Side-chain substitutions in a nanobody designed against RsfS

The target was the bacterial ribosomal silencing factor RsfS: MKEAKVRTGSAEADNAAISMECARSLDEKKAEGIVLLDLRRVNSYFDYFLIATGNSRVHCRSLARELQRVMIGKGVRSHNRPDYDSGWIVIDFGGLIVHIFTSETRDYYQLEKLWGDGDRLSY

The starting nanobody, numbered sequentially along its chain, was: EVQLVESGGGLVQAGGSLGLSCSASGLTASIIYMGWYRQAPGKQREFVARIDSRGSTDYADTVKGRFTISRDNAKNTVYLQMNSLKPEDTAVYYCSSPDVYANDYWGQGTLVTVSS

Computed backbone of the complex, before any changes:
């Protein structure tokens, strides 16, 4: 059960700058297909999604751990306990929800299709 | 924190039709899609159909052309219209929905029996 769901649309931790920094960190660690979505104009519940692909489950875990380190340094804790061995790792930082997929799993869920009318941010 | 409740199951003659519904309640804004799986006696659970909030659908090959999934977003309800039913469609039908946090939610199932 995730309490962050109740707070996603109102949390002060939701900002573009933090989300862009997370996207840059994934890029530095060789994540593929990095998409940062600002959903606030089209969704009343979610603020930002950061979506990326790792080339293996091990790479996905490394990417997720790196973002935890980055956000710890900013005083931001995740609101969930991610499944780091999954082909779909979700980290809920409140106003930013990170989705790290293997390629096959990303193609299956097609999150970008569902929220594709959000604003894509440069990082 | 999402609850799924199926209804509409029952006994029907081969060649007949039956409609199922699945209502979602709770924190439904996080659901990616809603779909149907079925499990016949002694068989593994198998995918039937799914629909996302924008109306995009997928079907198992075994039901294409006979089953139609639809959605009423205002009611958070999906429907499975099953036509041209065959005895091999006999199964417990489960509503299922993953959310953006990678949780899977399942209903209790509703029995569909197709007699010859």
């Amino acid at each position: 059960m995730k309490e962050a769901k109740v707070r996603t649309g109102s949390a002060e931790a939701d900002n573009a700058a933090i989300s862009m920094e997370c996207a840059r960190s994934l890029d530095e660690k060789k994540a593929e297909g990095i998409v940062l979505l600002d959903l606030r104009r089209v969704n009343s519940y979610f603020d930002y999604f950061l979506i990326a692909t790792g080339n293996s489950r091990v790479h996905c875990r490394s990417l997720a751990r790196e973002l935890q380190r980055v956000m710890i340094g900013k005083g931001v804790r995740s609101h969930n306990r991610p499944d780091y061995d999954s082909g779909w790792i979700v980290i809920d930082f409140g106003g930013l929800i990170v989705h790290i997929f293997t390629s096959e799993t990303r193609d299956y869920y097609q999150l970008e299709k569902l929220w594709g009318d959000g604003d894509r941010l440069s990082y | 924190e999402v609850q799924l409740v199926e209804s509409g199951g029952g006994l029907v003659q081969a060649g007949g039709s039956l409609g199922l519904s699945c209502s979602a309640s709770g924190l439904t804004a996080s659901i990616i899609y809603m779909g149907w799986y079925r499990q016949a006696p002694g068989k593994q659970r198998e995918f039937v159909a799914r629909i996302d909030s924008r109306g995009s659908t997928d079907y198992a090959d075994t039901v294409k052309g006979r089953f139609t999934i639809s959605r009423d977003n205002a009611k958070n309800t999906v429907y499975l219209q099953m036509n041209s039913l065959k005895p091999e469609d006999t199964a417990v039908y489960y509503c299922s929905s993953p959310d953006v946090y990678a949780n899977d939610y399942w209903g209790q199932g509703t029995l569909v029996t197709v007699s010859s």

All structures and binding outcomes described here were predicted by computer rather than measured.

The first mutant was S30D+I32S+R54K+S56L. Binder S30 had grazed target F46, and I32 had rested against target W88, L111 and L114. Binder R54 had bonded to the target's L114 backbone and D117, and S56 to its K113. These substitutions lowered predicted affinity sharply, and no reliable complex emerged. Putting a small, polar serine into the hydrophobic contact at position 32 was one plausible cause.

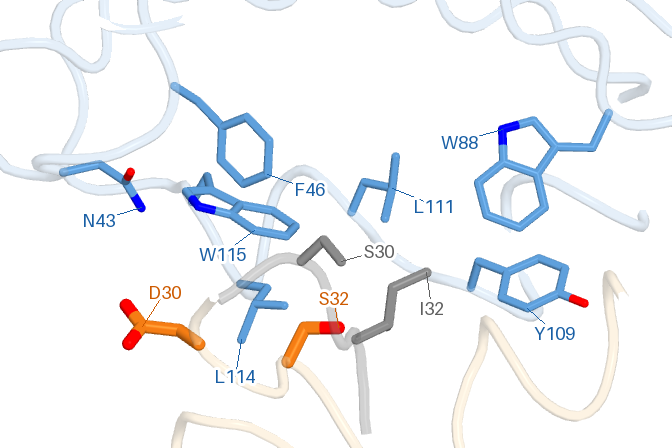
I32S and S30D, laid onto the earlier pose near target F46, W88 and L114, with old side chains gray, new ones orange and target residues blue. Throughout, dashed lines are the polar contacts of just the one model drawn; the text counts only contacts that most of the models share.

The next mutant, again built on the starting design, was L27T+P98Q. Binder L27 had no regular partner, while P98 lay against target Y109. When we introduced the pair, we saw far looser predicted binding, with no dependable pose. Glutamine may have been too long and polar to replace a compact ring beside an aromatic surface.

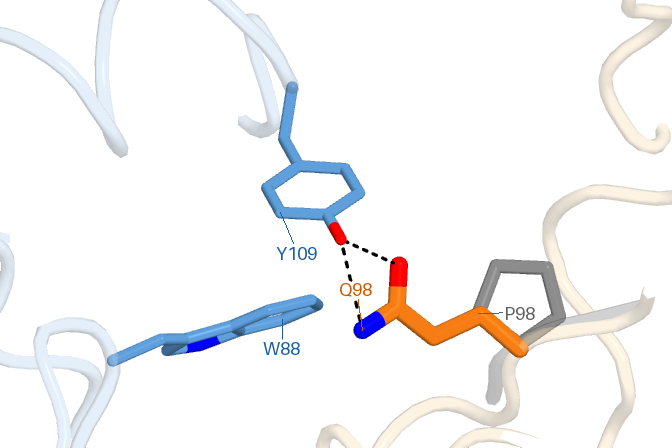
P98Q beside target W88 and Y109.

L27W+I32N changed the same free leucine and the isoleucine touching target W88, L111 and L114. It was predicted to disfavor complex formation strongly, and the binder could not be placed with confidence. Asparagine approaches isoleucine in size, but its amide would probably lack hydrogen-bond partners among these side chains.

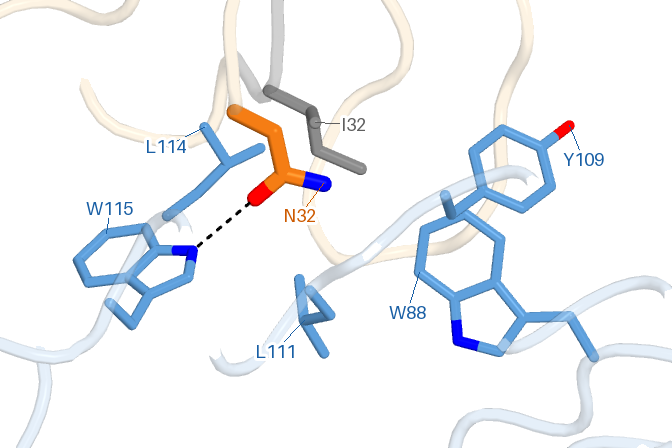
I32N among target W88, L111 and L114.

S56D+A102L replaced the binder serine hydrogen-bonded to target K113 and the alanine lying on target W88. The substitutions cut predicted affinity severely and left the pose uncertain. Aspartate might have been expected to suit a lysine partner, so crowding by the larger leucine was a possible, though untested, explanation.

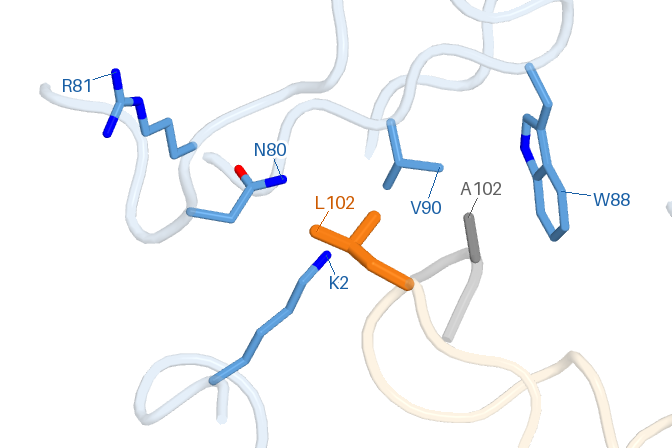
A102L, laid onto the earlier pose near target W88 and V90.

In S30L+P98V, the outgoing binder serine had brushed target F46 and the proline had contacted target Y109. Introducing them gave tighter predicted binding, and this became the best design so far. Binder L30 reached target W115, while V98 touched both Y109 and W88. Binder Y101 also gained a hydrogen bond to target D92, although V100 lost contact with target W115. Broader nonpolar coverage of the aromatic rings probably helped, but neither substitution was tried alone.

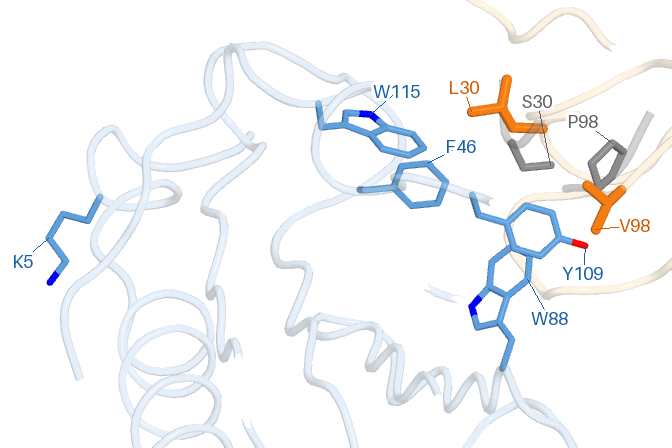
P98V and S30L with target W88, Y109 and W115.

That design then received L30S+Y33I+S53I+D99S. Binder L30 had leaned on target W115, and Y33 had contacted target Y109 and hydrogen-bonded to its backbone. Binder S53 and D99 had only skimmed target L114 and W88, respectively. The set was predicted to favor complex formation and became the best design so far, keeping V98 and restoring S30.

Binder I33 still touched target Y109, I53 covered target L114 and W115, and S99 remained marginal. Binder L27 and A29 now met target Y45, and I32 met W115. Added hydrophobic contact apparently outweighed the loss of hydrogen bonds to target Y108 and Y109 and of binder V98's contact with Y109.

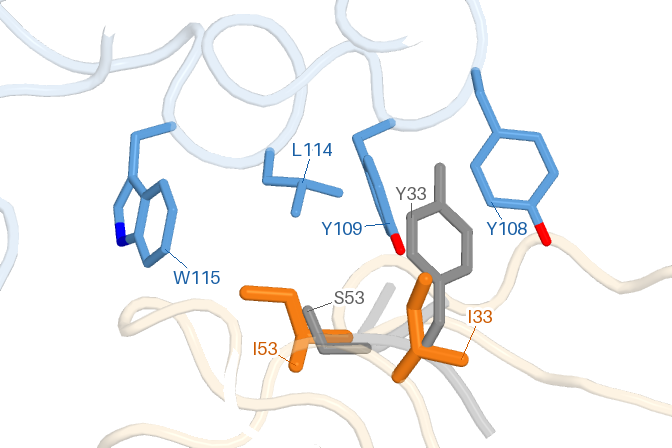
Y33I and S53I with target Y109, L114 and W115.

R54D+V100M altered the binder arginine that engaged target L114 and D117, and the valine set among target F46, F49 and W115. It reduced predicted affinity greatly, yielding no trustworthy pose. Aspartate could have been repelled by target D117, and methionine may have been too long for the aromatic pocket.

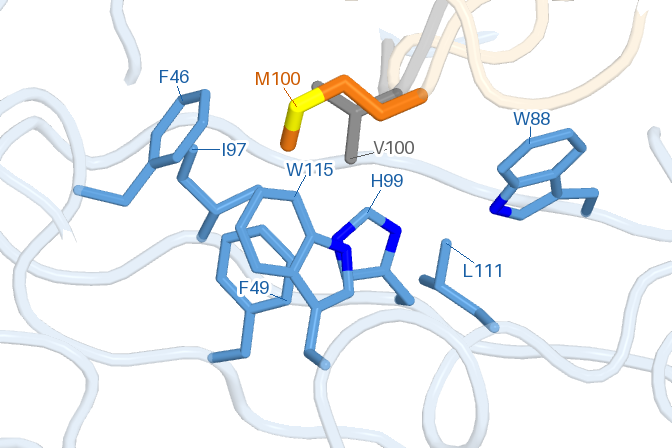
V100M among target F46, F49 and W115.

S30G+I33K changed the binder's light contact with target F46 and its isoleucine against target Y109. With these introduced, predicted binding was looser. Both positions kept their partners, and binder R54 gained a hydrogen bond to the target K113 backbone, but L27 left target Y45. Lysine's hydrocarbon stem may have stood in for isoleucine only imperfectly, or glycine may have loosened the loop.

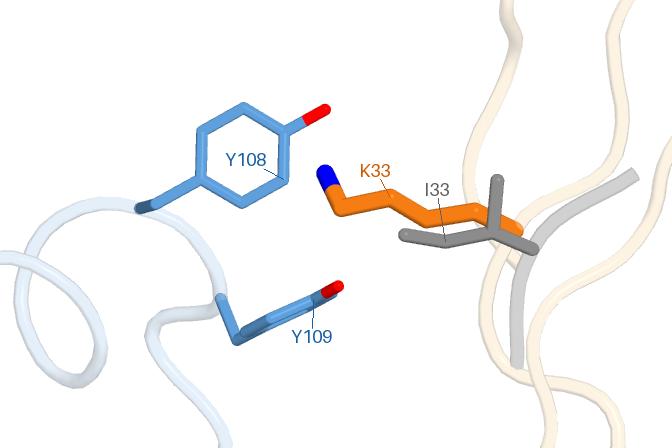
I33K next to target Y108 and Y109.

In G26T+R50G+S99G+Y101L, binder G26 had no steady partner and S99 only a faint contact with target W88. Binder R50 had both packed against and hydrogen-bonded to target Y108, while Y101 had covered target D92 and I97. The combination was predicted to disfavor complex formation heavily, and no convincing pose was found. Removing the arginine and the aromatic ring probably weakened separate parts of the interface at once.

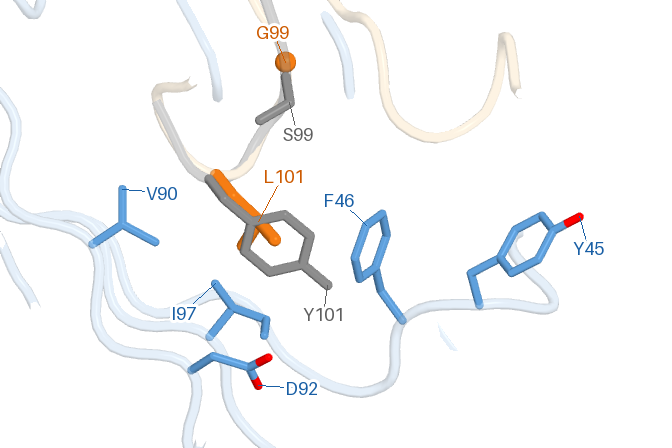
Y101L and S99G near target V90, D92 and I97.

G26K+I32L+V98E+Y101Q replaced the same glycine and tyrosine, along with binder I32, on target W88, L114 and W115, and binder V98, on W88. Predicted affinity fell steeply and the pose was unresolved. Burying glutamate against tryptophan would probably be costly, and glutamine offered no flat ring to cover target I97.

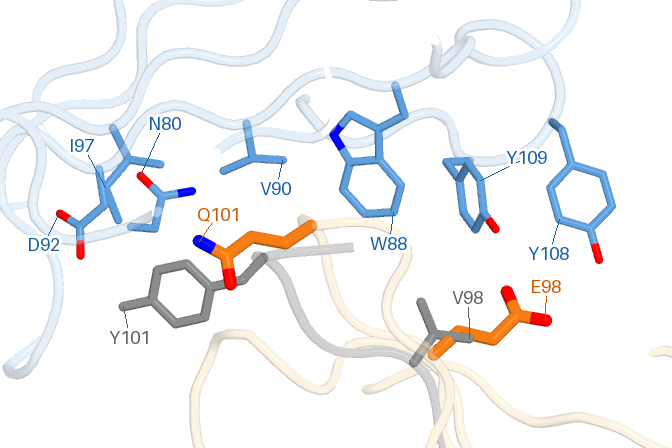
Y101Q and V98E, laid onto the earlier pose near target W88, D92 and I97.

A29Q+V100S changed the binder alanine on target Y45 and the valine among target F46, F49 and W115. On introducing them, we saw much looser predicted binding and no credible complex. Serine probably left the aromatic pocket underfilled and placed a hydroxyl in nonpolar surroundings.

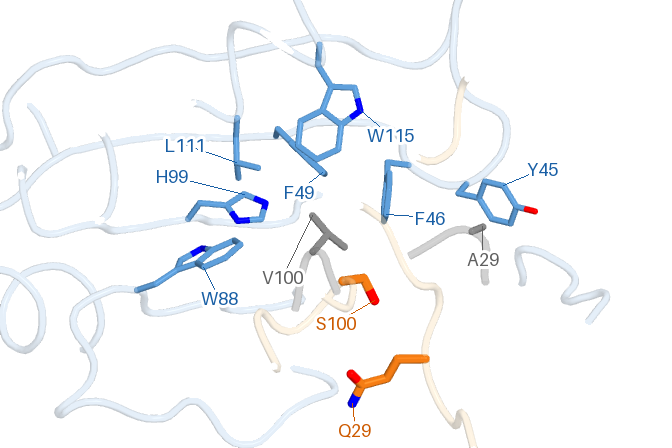
V100S and A29Q with target Y45, F46, F49 and W115.

R50E+V98F exchanged the binder residues that contacted target Y108 and W88, respectively. The pair was predicted to work strongly against complex formation, with no settled pose. Glutamate could not donate hydrogen bonds as arginine does, and phenylalanine, though hydrophobic, may have been too bulky for the space.

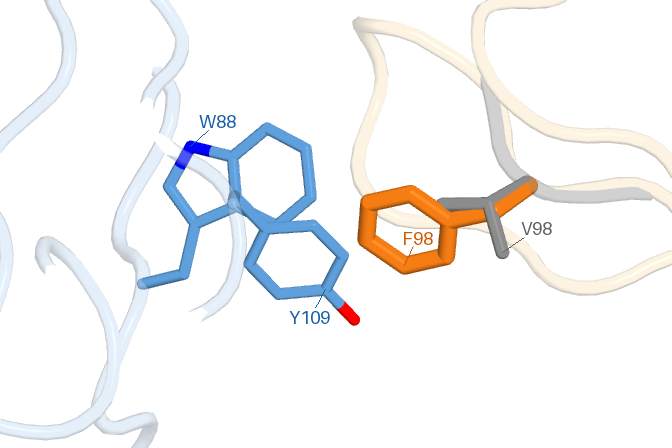
V98F, laid onto the earlier pose beside target W88 and Y109.

S30D+I32L altered the binder serine grazing target F46 and the isoleucine against target W88, L114 and W115. It lowered predicted affinity greatly. Binder D30 found no steady partner, and L32 only brushed the hydrophobic patch. Binder L27, I53 and V100 also lost their contacts with target Y45, L114 and W115, respectively. Leucine differs from isoleucine only in branching, which suggested that shape mattered here, although the new charge could also have been responsible.

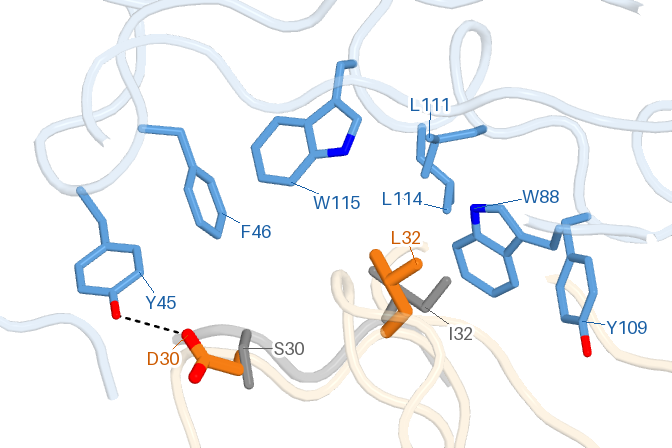
I32L and S30D near target F46, W88, L114 and W115.

In T28Q+A29I+I33E+V98L, binder T28 had no consistent contact, while A29, I33 and V98 had touched target Y45, Y109 and W88, respectively. Introducing the set gave far looser predicted binding and no reliable placement. Glutamate probably suited the face of target Y109 poorly, and leucine may have overfilled the valine's space.

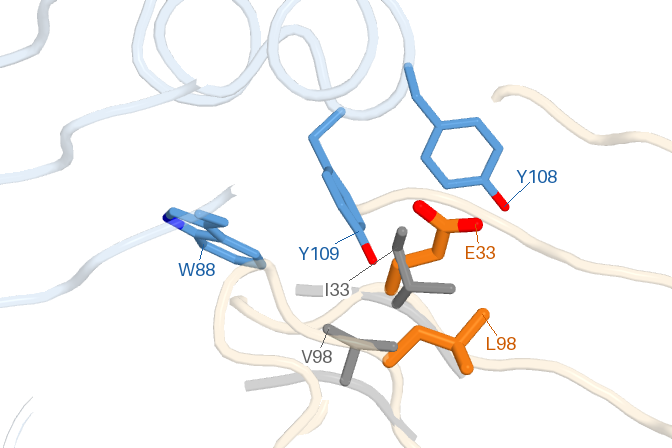
I33E and V98L, laid onto the earlier pose near target W88 and Y109.

G26D+L27Q replaced a binder glycine that lacked a partner and the leucine on target Y45. It was predicted to disfavor complex formation. Binder D26 made no steady contact, and Q27 met target M1 instead of Y45. Contacts with target Y108 and Y109 were regained, but binder I32, I53 and V100 lost target W88, L114 and W115, respectively. The binder seemed to have shifted away from the hydrophobic center.

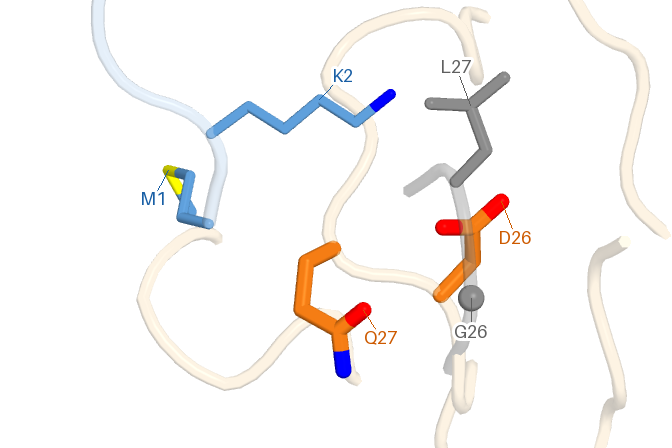
L27Q and G26D near target M1 and K2, with the earlier binder laid onto the new pose.

A29Y+R54K changed the binder alanine on target Y45 and the arginine that held target L114, by packing and a backbone hydrogen bond, and D117, by a salt bridge. The substitutions raised predicted affinity, giving a new best design so far. Binder Y29 spread across target K2, Y45 and F46, while L27 lost Y45. Binder K54 kept only the packing against target L114. The tyrosine's broad surface may have more than repaid the lost polar bonds, although its effect was not isolated.

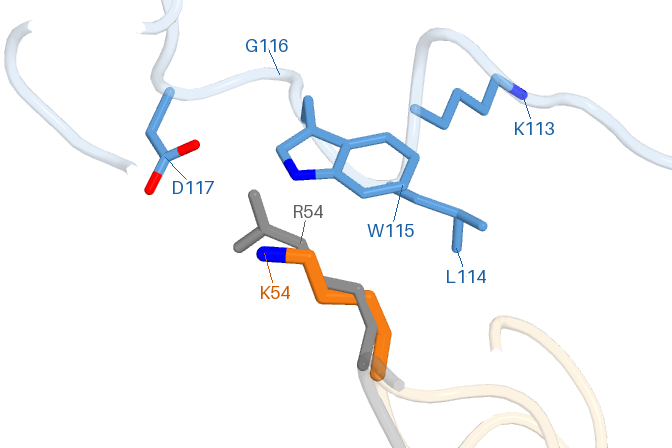
R54K near target L114 and D117.

That design received R50F+K54Y, replacing the binder arginine bonded to target Y108 and the lysine lying on target L114. With these introduced, predicted binding was much looser. Binder Y54 kept the contact with target L114 and hydrogen-bonded to its backbone, but F50 scarcely reached target Y108. Losing the arginine's reach and hydrogen bond was therefore the likelier cause.

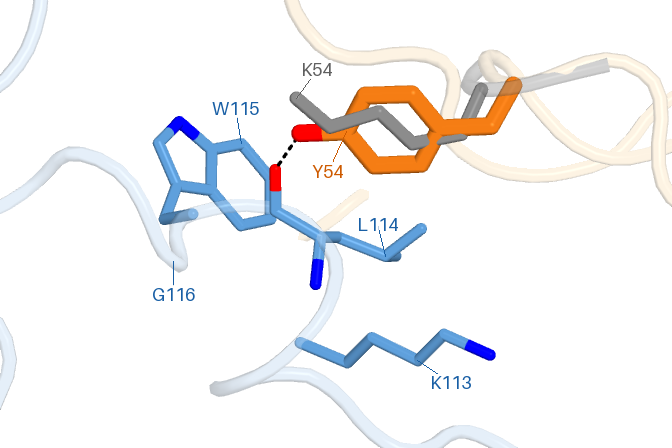
K54Y beside target K113, L114 and W115.

The best design overall carried A29Y+Y33I+S53I+R54K+P98V+D99S. It had a confidently modelled interface and far stronger predicted binding than the starting nanobody.

Its sequence was: EVQLVESGGGLVQAGGSLGLSCSASGLTYSIIIMGWYRQAPGKQREFVARIDIKGSTDYADTVKGRFTISRDNAKNTVYLQMNSLKPEDTAVYYCSSVSVYANDYWGQGTLVTVSS

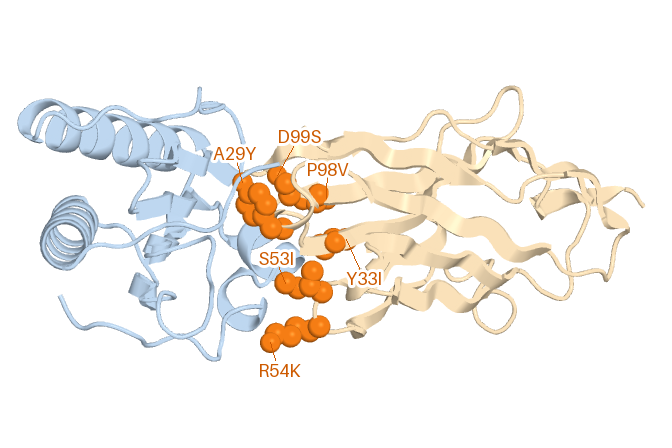
The final complex, with the target pale blue, the binder pale orange and side chains that differ from the start as orange spheres.

Because substitutions were always combined, the preferences at single positions remained inferences. The predictions favored compact, branched hydrophobic residues at the center of the interface: binder I32 against target W88, L114 and W115, V100 against target F46, F49 and W115, and V98 against target W88 and Y109. Binder I33 on target Y109, I53 on target L114 and the small A102 on target W88 extended this surface.

Around that center, the predictions favored tyrosine at binder position 29, over target K2, Y45 and F46, and at 101, over target D92 and I97. They also favored arginine at 50 for target Y108. Binder D52 and K54 flanked target L114, and the salt bridge to target D117 appeared dispensable. The changes to avoid were polar or bulkier residues at binder positions 32, 98 and 100, leucine at 32, charge at 33, aspartate at 30, and loss of R50 or Y101, each of which appeared only in mutants with weaker predicted binding.